The target was Protein S100-Z.

Target sequence: MPTQLEMAMDTMIRIFHRYSGKERKRFKLSKGELKLLLQRELTEFLSCQKETQLVDKIVQDLDANKDNEVDFNEFVVMVAALTVACNDYFVEQLKKKGK

Starting minibinder sequence: ESLIERIIRLVERGSRAGRREALRLMDELARRYRRRLEALEAAADGSPASERRVRRVKSDLILIKFIRAMIAYGGANPRIQRRTIRFLRRLAAQ

Co-folded model of the target and the binder:
Amino acid sequence: MPTQLEMAMDTMIRIFHRYSGKERKRFKLSKGELKLLLQRELTEFLSCQKETQLVDKIVQDLDANKDNEVDFNEFVVMVAALTVACNDYFVEQLKKKGK
Amino acid sequence: ESLIERIIRLVERGSRAGRREALRLMDELARRYRRRLEALEAAADGSPASERRVRRVKSDLILIKFIRAMIAYGGANPRIQRRTIRFLRRLAAQ
């Protein structure tokens, strides 16, 4: 039986491929597809996104550049970077509560 | 030359040693922004303008941590390097 972490990893993989197939491109996201993925799947990302608009800054970069496609490796790095930034924010909030 | 401009040049070199030094400088950049946040919070008077200044520095600090992670996890990937440099340039332009 898969653990919650294994299910989360599976969900991340499935979401990438759900968005990457819409325009005949296999295994890569166009700029538009990545923008849509971020806006649909991460706009409600809790306290980190509400206060920092980090997803909005990523979307702004996608709109302003000529990189055409994002492969799975780039997507995973970006998700990891988002996760790390939000975890650091969460930890800072916990430290404020404990003091 | 600003700290951010130094970091950009190190990322542009594309070497492992350059990335390690860029990470050290990103940590220094985060420390500078954290000190500014602390000063702004200590001077905060509850006004909307004061709150906006605090939120802006908080947002920048989290962006700095996002960029640091891009450097750390992106390795030698040139597409990730280009994105990282663009984020750094945006931060510098503020």
């Amino acid at each position: 039986m898969p653990t919650q972490l294994e299910m989360a990893m599976d969900t991340m993989i499935r979401i990438f491929h759900r968005y990457s197939g819409k325009e005949r491109k296999r295994f890569k996201l166009s700029k538009g597809e990545l923008k849509l993925l971020l806006q649909r799947e991460l706009t409600e990302f809790l306290s980190c996104q509400k206060e920092t608009q980090l997803v909005d800054k990523i979307v702004q970069d996608l709109d302003a550049n000529k990189d055409n496609e994002v492969d799975f490796n780039e997507f995973v790095v970006m998700v990891a970077a988002l996760t790390v930034a939000c975890n650091d924010y969460f930890v800072e909030q916990l430290k404020k509560k404990g003091k | 030359e600003s700290l951010i401009e130094r970091i950009i040049r190190l990322v542009e070199r594309g070497s492992r040693a350059g990335r390690r030094e860029a990470l050290r400088l990103m940590d220094e950049l985060a420390r500078r922004y954290r000190r500014r946040l602390e000063a702004l919070e200590a001077a905060a008077d509850g006004s909307p303008a004061s709150e906006r200044r605090v939120r802006r520095v908080k947002s920048d600090l989290i962006l700095i941590k996002f960029i640091r992670a891009m450097i750390a996890y992106g390795g030698a990937n040139p597409r990730i390097q280009r994105r990282t440099i663009r984020f750094l340039r945006r931060l510098a332009a503020q």

All structures and outcomes here came from a model's predictions, not from laboratory measurement.

## Step 1: I62D and R83S

Binder I62 packed against target T52 and Y89, while binder R83 formed a salt bridge with target D61 and touched M78. Substituting both made the design far less likely to bind, by the model, and left no reliable placement. A charge at a nonpolar contact, the lost arginine, or both could have been responsible.

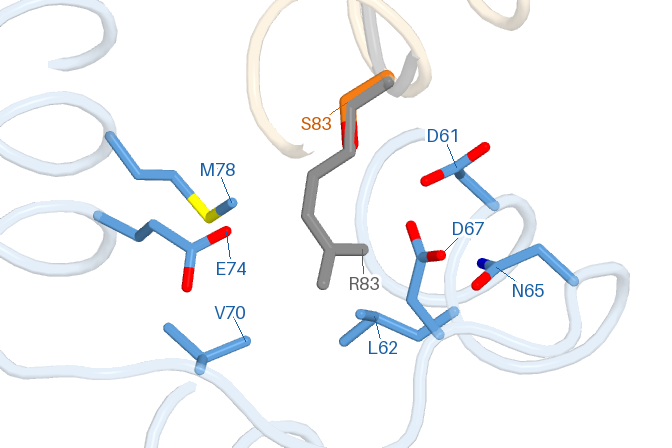
R83S overlaid on the earlier pose, with the old side chain gray, the new one orange and target residues, including D61 and M78, blue. Each close-up shows one of several predicted models, with close polar atoms joined by dashes; some don't hold up in repeat predictions, and the text doesn't count them.

## Step 2: L63K and R86H

Binder L63 grazed target L54 and K57; binder R86 paired with target D61 and D67 and hydrogen-bonded to N65. The model rated binding far less likely and could not confidently position the variant. Lysine may have been repelled by target K57, and the shorter, mostly neutral histidine may have served the acidic residues poorly.

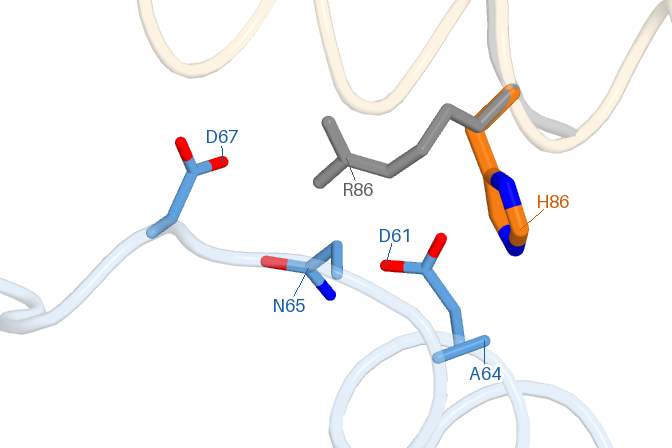
R86H overlaid on the earlier pose, near target D61, N65 and D67.

## Step 3: I62F

Phenylalanine replaced binder I62, which lay against target T52 and Y89. The predicted likelihood of binding stayed about the same, so the baseline stood. The ring reached target L54, A85 and C86, and binder R83 added polar contacts with target D67, E69 and E74. The site apparently had room for a larger hydrophobe, without clear benefit.

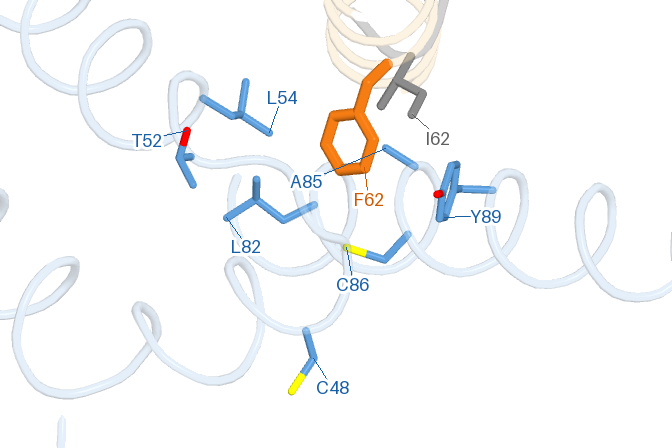
I62F among target T52, L54, A85, C86 and Y89.

## Step 4: S59Y

Binder S59 hydrogen-bonded to the target's T52 backbone and to K57. With tyrosine there, the design was less likely to bind, by the model. No dependable pose emerged, but a rigid, bulky ring may have fitted poorly so near the target backbone.

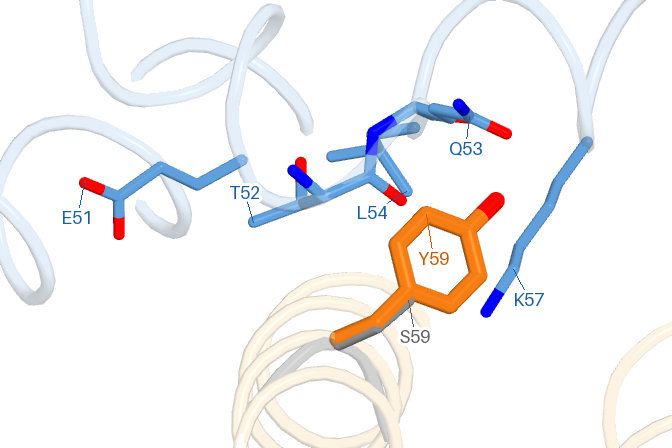
S59Y overlaid on the earlier pose, beside target T52 and K57.

## Step 5: S59T

The same serine, bonded to target T52 and K57, became threonine. The model saw little difference, and the substitution was set aside. T59 rested against target T52, Q53 and K57 without serine's hydrogen bonds, suggesting that those bonds were dispensable.

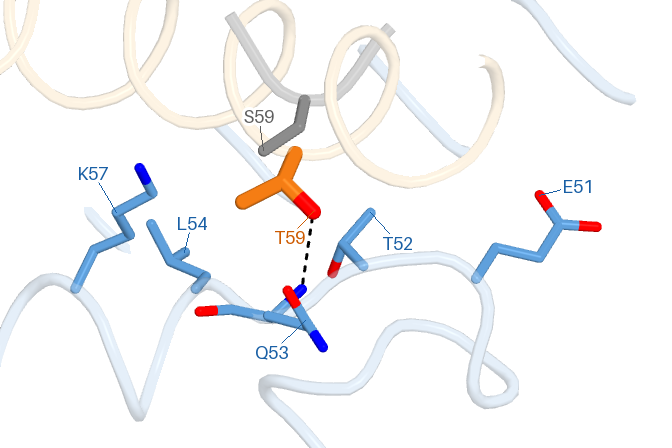
S59T beside target T52, Q53 and K57.

## Step 6: F66Y

This substitution added a hydroxyl to binder F66, which sat among target L54, I58, M78, A81 and L82. By the model, binding became far more likely, and the variant became the baseline.

Y66 kept that hydrophobic packing except at M78. Elsewhere, binder N77 gained a hydrogen bond to target E74 and binder R79 a salt bridge to target D71, while binder R82 and R83 lost their bridges to target D67 and D61, respectively. The hydroxyl had no evident partner, so local contacts did not explain the gain; a subtle reseating may have contributed.

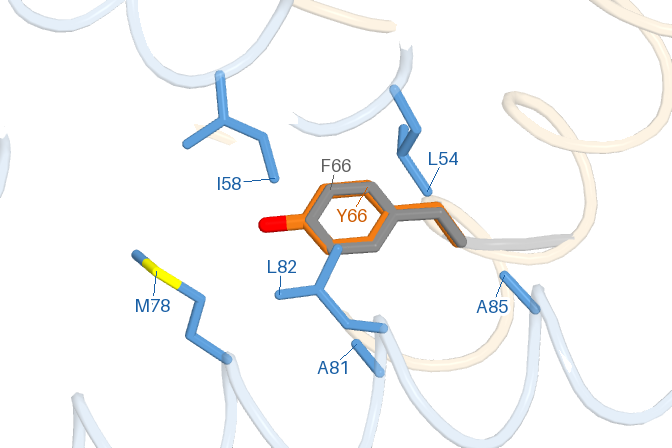
F66Y among target L54, I58, M78, A81 and L82.

## Step 7: R86K

Binder R86, bridging target D61 and D67 and touching N65, became lysine. The design was far less likely to bind, by the model, which found no convincing arrangement. Since the charge was preserved, arginine's reach and broad, hydrogen-bonding guanidinium group probably mattered, a reading also consistent with step 2.

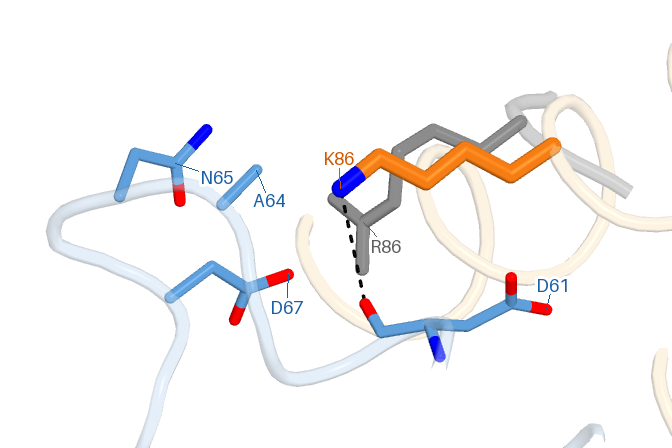
R86K near target D61, N65 and D67.

## Step 8: I67Y

Binder I67 had no consistent contact with the target. Tyrosine raised the modelled likelihood of binding and joined Y66 in the baseline. Y67 packed against target D61 and hydrogen-bonded to it, so the longer, polar-tipped side chain plausibly reached a partner that isoleucine could not. Binder I62 and L63 also gained packing against target Q49 and L54, respectively.

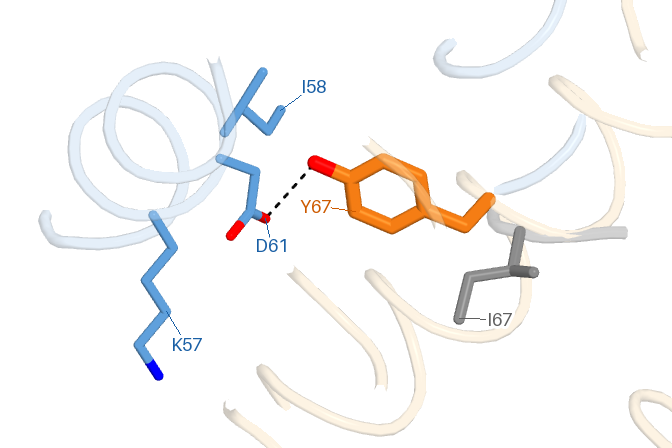
I67Y beside target K57, I58 and D61.

## Step 9: E41Q and R55E

Both binder residues were peripheral: E41 brushed target K96, and R55 skimmed target K50 and E51. The model judged the double substitution far less likely to bind. The binder shifted, with E55 forming a salt bridge to target K57, Q41 making no stable contact, and R79 approaching the target's like-charged K28. The charge reversal may have drawn the binder into a poorer position, though it was not tested alone.

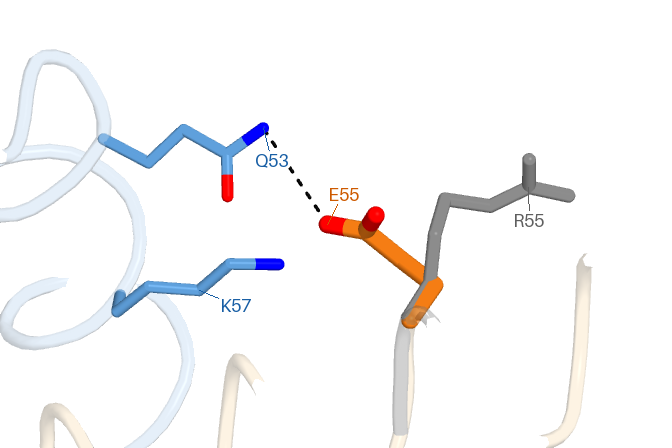
R55E near target Q53 and K57, with the old binder overlaid on the new pose.

## Step 10: R56N and A69M

Binder R56 made no lasting target contact, whereas binder A69 sat against target A81. Predicted binding became far less likely, and the placement was uncertain. Methionine may have crowded a close approach between helices, but a cost from R56N could not be excluded.

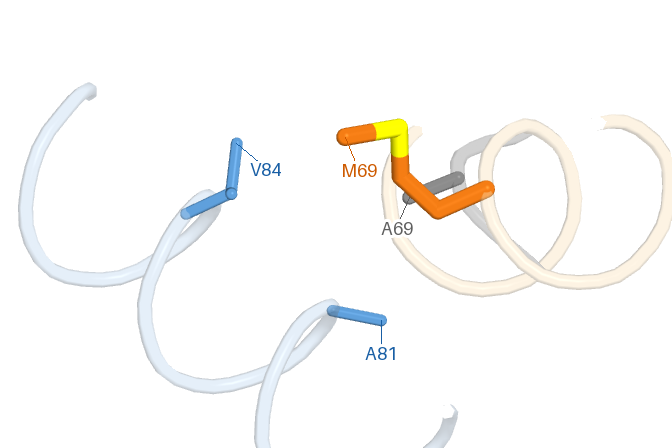
A69M facing target A81 and V84.

## Step 11: S59N and M70I

Binder S59 touched target E51 and hydrogen-bonded to K57; binder M70 lay across target V77, M78 and A81. Together the substitutions left the design far less likely to bind, by the model. N59 only grazed target Q49, Q53 and L54, while I70 lost target M78. Shorter, branched isoleucine may have filled the patch poorly, although the effects were not separated.

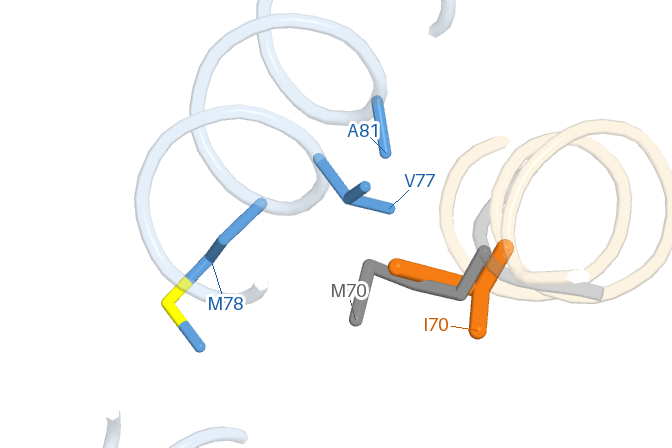
M70I against target V77, M78 and A81.

## Step 12: I62F and Y73M

By now binder I62 contacted target Q49 and L54, and binder Y73 contacted target A80 and V84. The model found this variant more likely to bind, and both substitutions entered the baseline.

F62 kept the isoleucine's partners and added target L82, A85 and C86; M73 settled against target A80 and A81. Better hydrophobic fit was a plausible cause. I62F had been neutral on an earlier baseline, so the gain could have reflected Y73M, the ring's changed surroundings, or both.

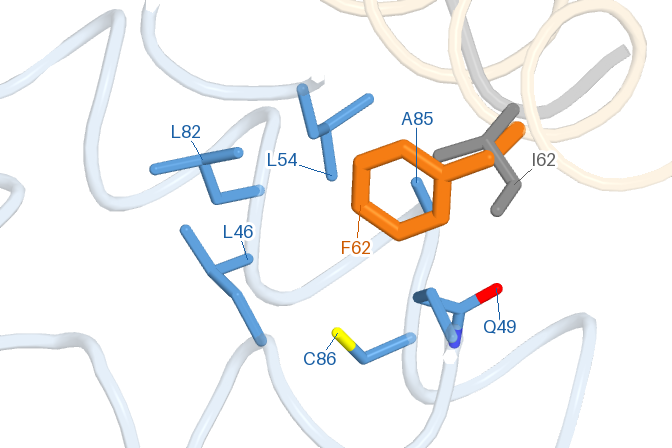
I62F among target Q49, L54, L82, A85 and C86.

## Step 13: R55Q

Glutamine replaced binder R55, which lightly touched target K50 and E51. Binding was about as likely as before, by the model, and the baseline was retained. Q55 stayed loosely near those residues and target Q49, suggesting that this position did not need a positive charge.

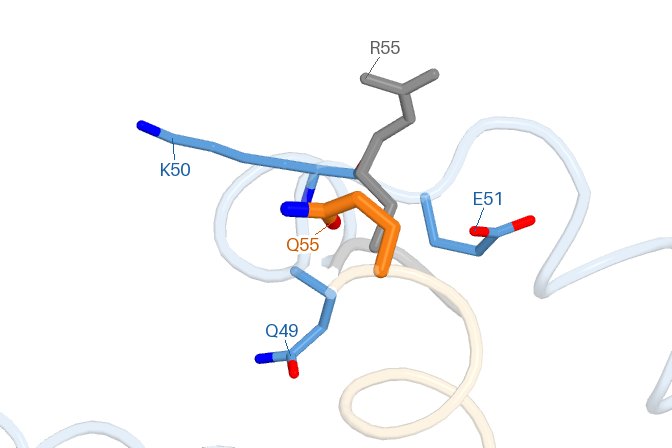
R55Q near target Q49, K50 and E51.

## Step 14: S59W and R90Y

Binder S59 still contacted target E51 and K57. Binder R90 hydrogen-bonded to the target's K57 backbone, packed against K57 and Q60, and formed a salt bridge with D61. The modelled likelihood of binding fell sharply. W59 lay against target E51, Q53 and K57, while Y90 kept only the packing on K57. Losing arginine's polar contacts probably hurt, and step 4 suggested that the ring at binder position 59 could have too.

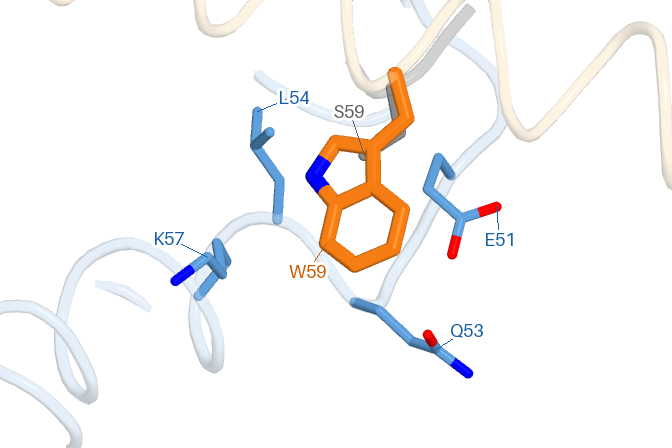
S59W beside target E51, Q53 and K57.

## Step 15: S59R

Arginine took the place of binder S59, the hydrogen-bond partner of target K57. The prediction hardly moved, and serine stayed. R59 packed against target K57 despite their like charges; flexibility may have let it fit where tyrosine had not.

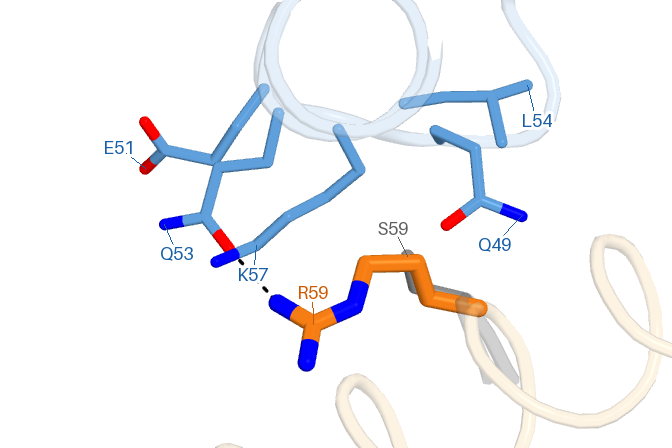
S59R near target E51, Q53 and K57.

## Step 16: E41R

This substitution reversed the charge of binder E41, which had no persistent target contact. By the model, the chance of binding was essentially unchanged, so the baseline held. R41 likewise found no regular partner, which probably explained the tolerance.

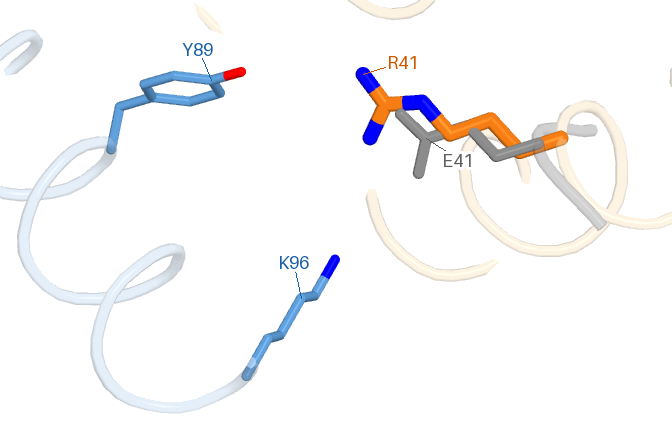
E41R with target Y89 and K96.

## The resulting design

The best design was that of step 12, carrying I62F, F66Y, I67Y and Y73M. It had a confidently predicted interface and was, by the model, far more likely to bind than the start.

Final sequence: ESLIERIIRLVERGSRAGRREALRLMDELARRYRRRLEALEAAADGSPASERRVRRVKSDLFLIKYYRAMIAMGGANPRIQRRTIRFLRRLAAQ

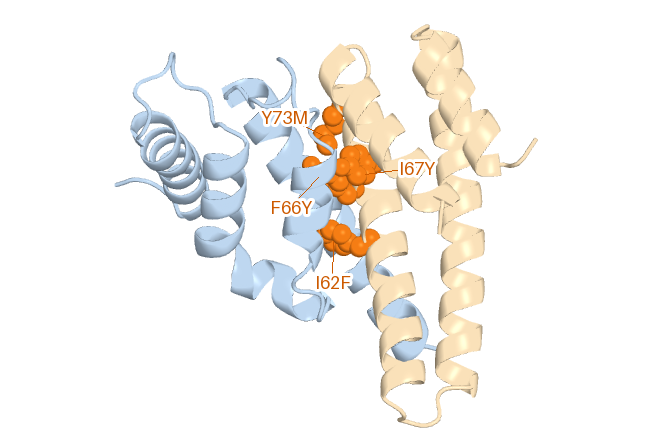
The whole final complex, with the target pale blue, the binder pale orange and side chains differing from the start as orange spheres.

## What the target wanted from a binder

The predictions favored a largely hydrophobic face on binder helix 3, covering target L54, I58 and the helix from V77 to C86. Tyrosine at binder position 66 gave the largest gain, and tyrosine at 67 added a hydrogen bond to target D61. Binder F62 and M73 helped as a pair. Small A69 and flexible M70 seemed worth keeping, though each was changed only alongside another residue.

On binder helix 4, the favored design set arginines 79, 82, 83, 86 and 90 against the acidic region around target D61, D67, D71 and E74. The evidence was clearest at binder position 86, where even lysine fared far worse.

Binder position 59 accepted serine, threonine or arginine, 55 accepted glutamine, and 41 accepted arginine. The predictions argued against aromatic bulk at binder position 59 and, from paired substitutions only, against acidic side chains at 55 or 62 and against giving up R83 or R90.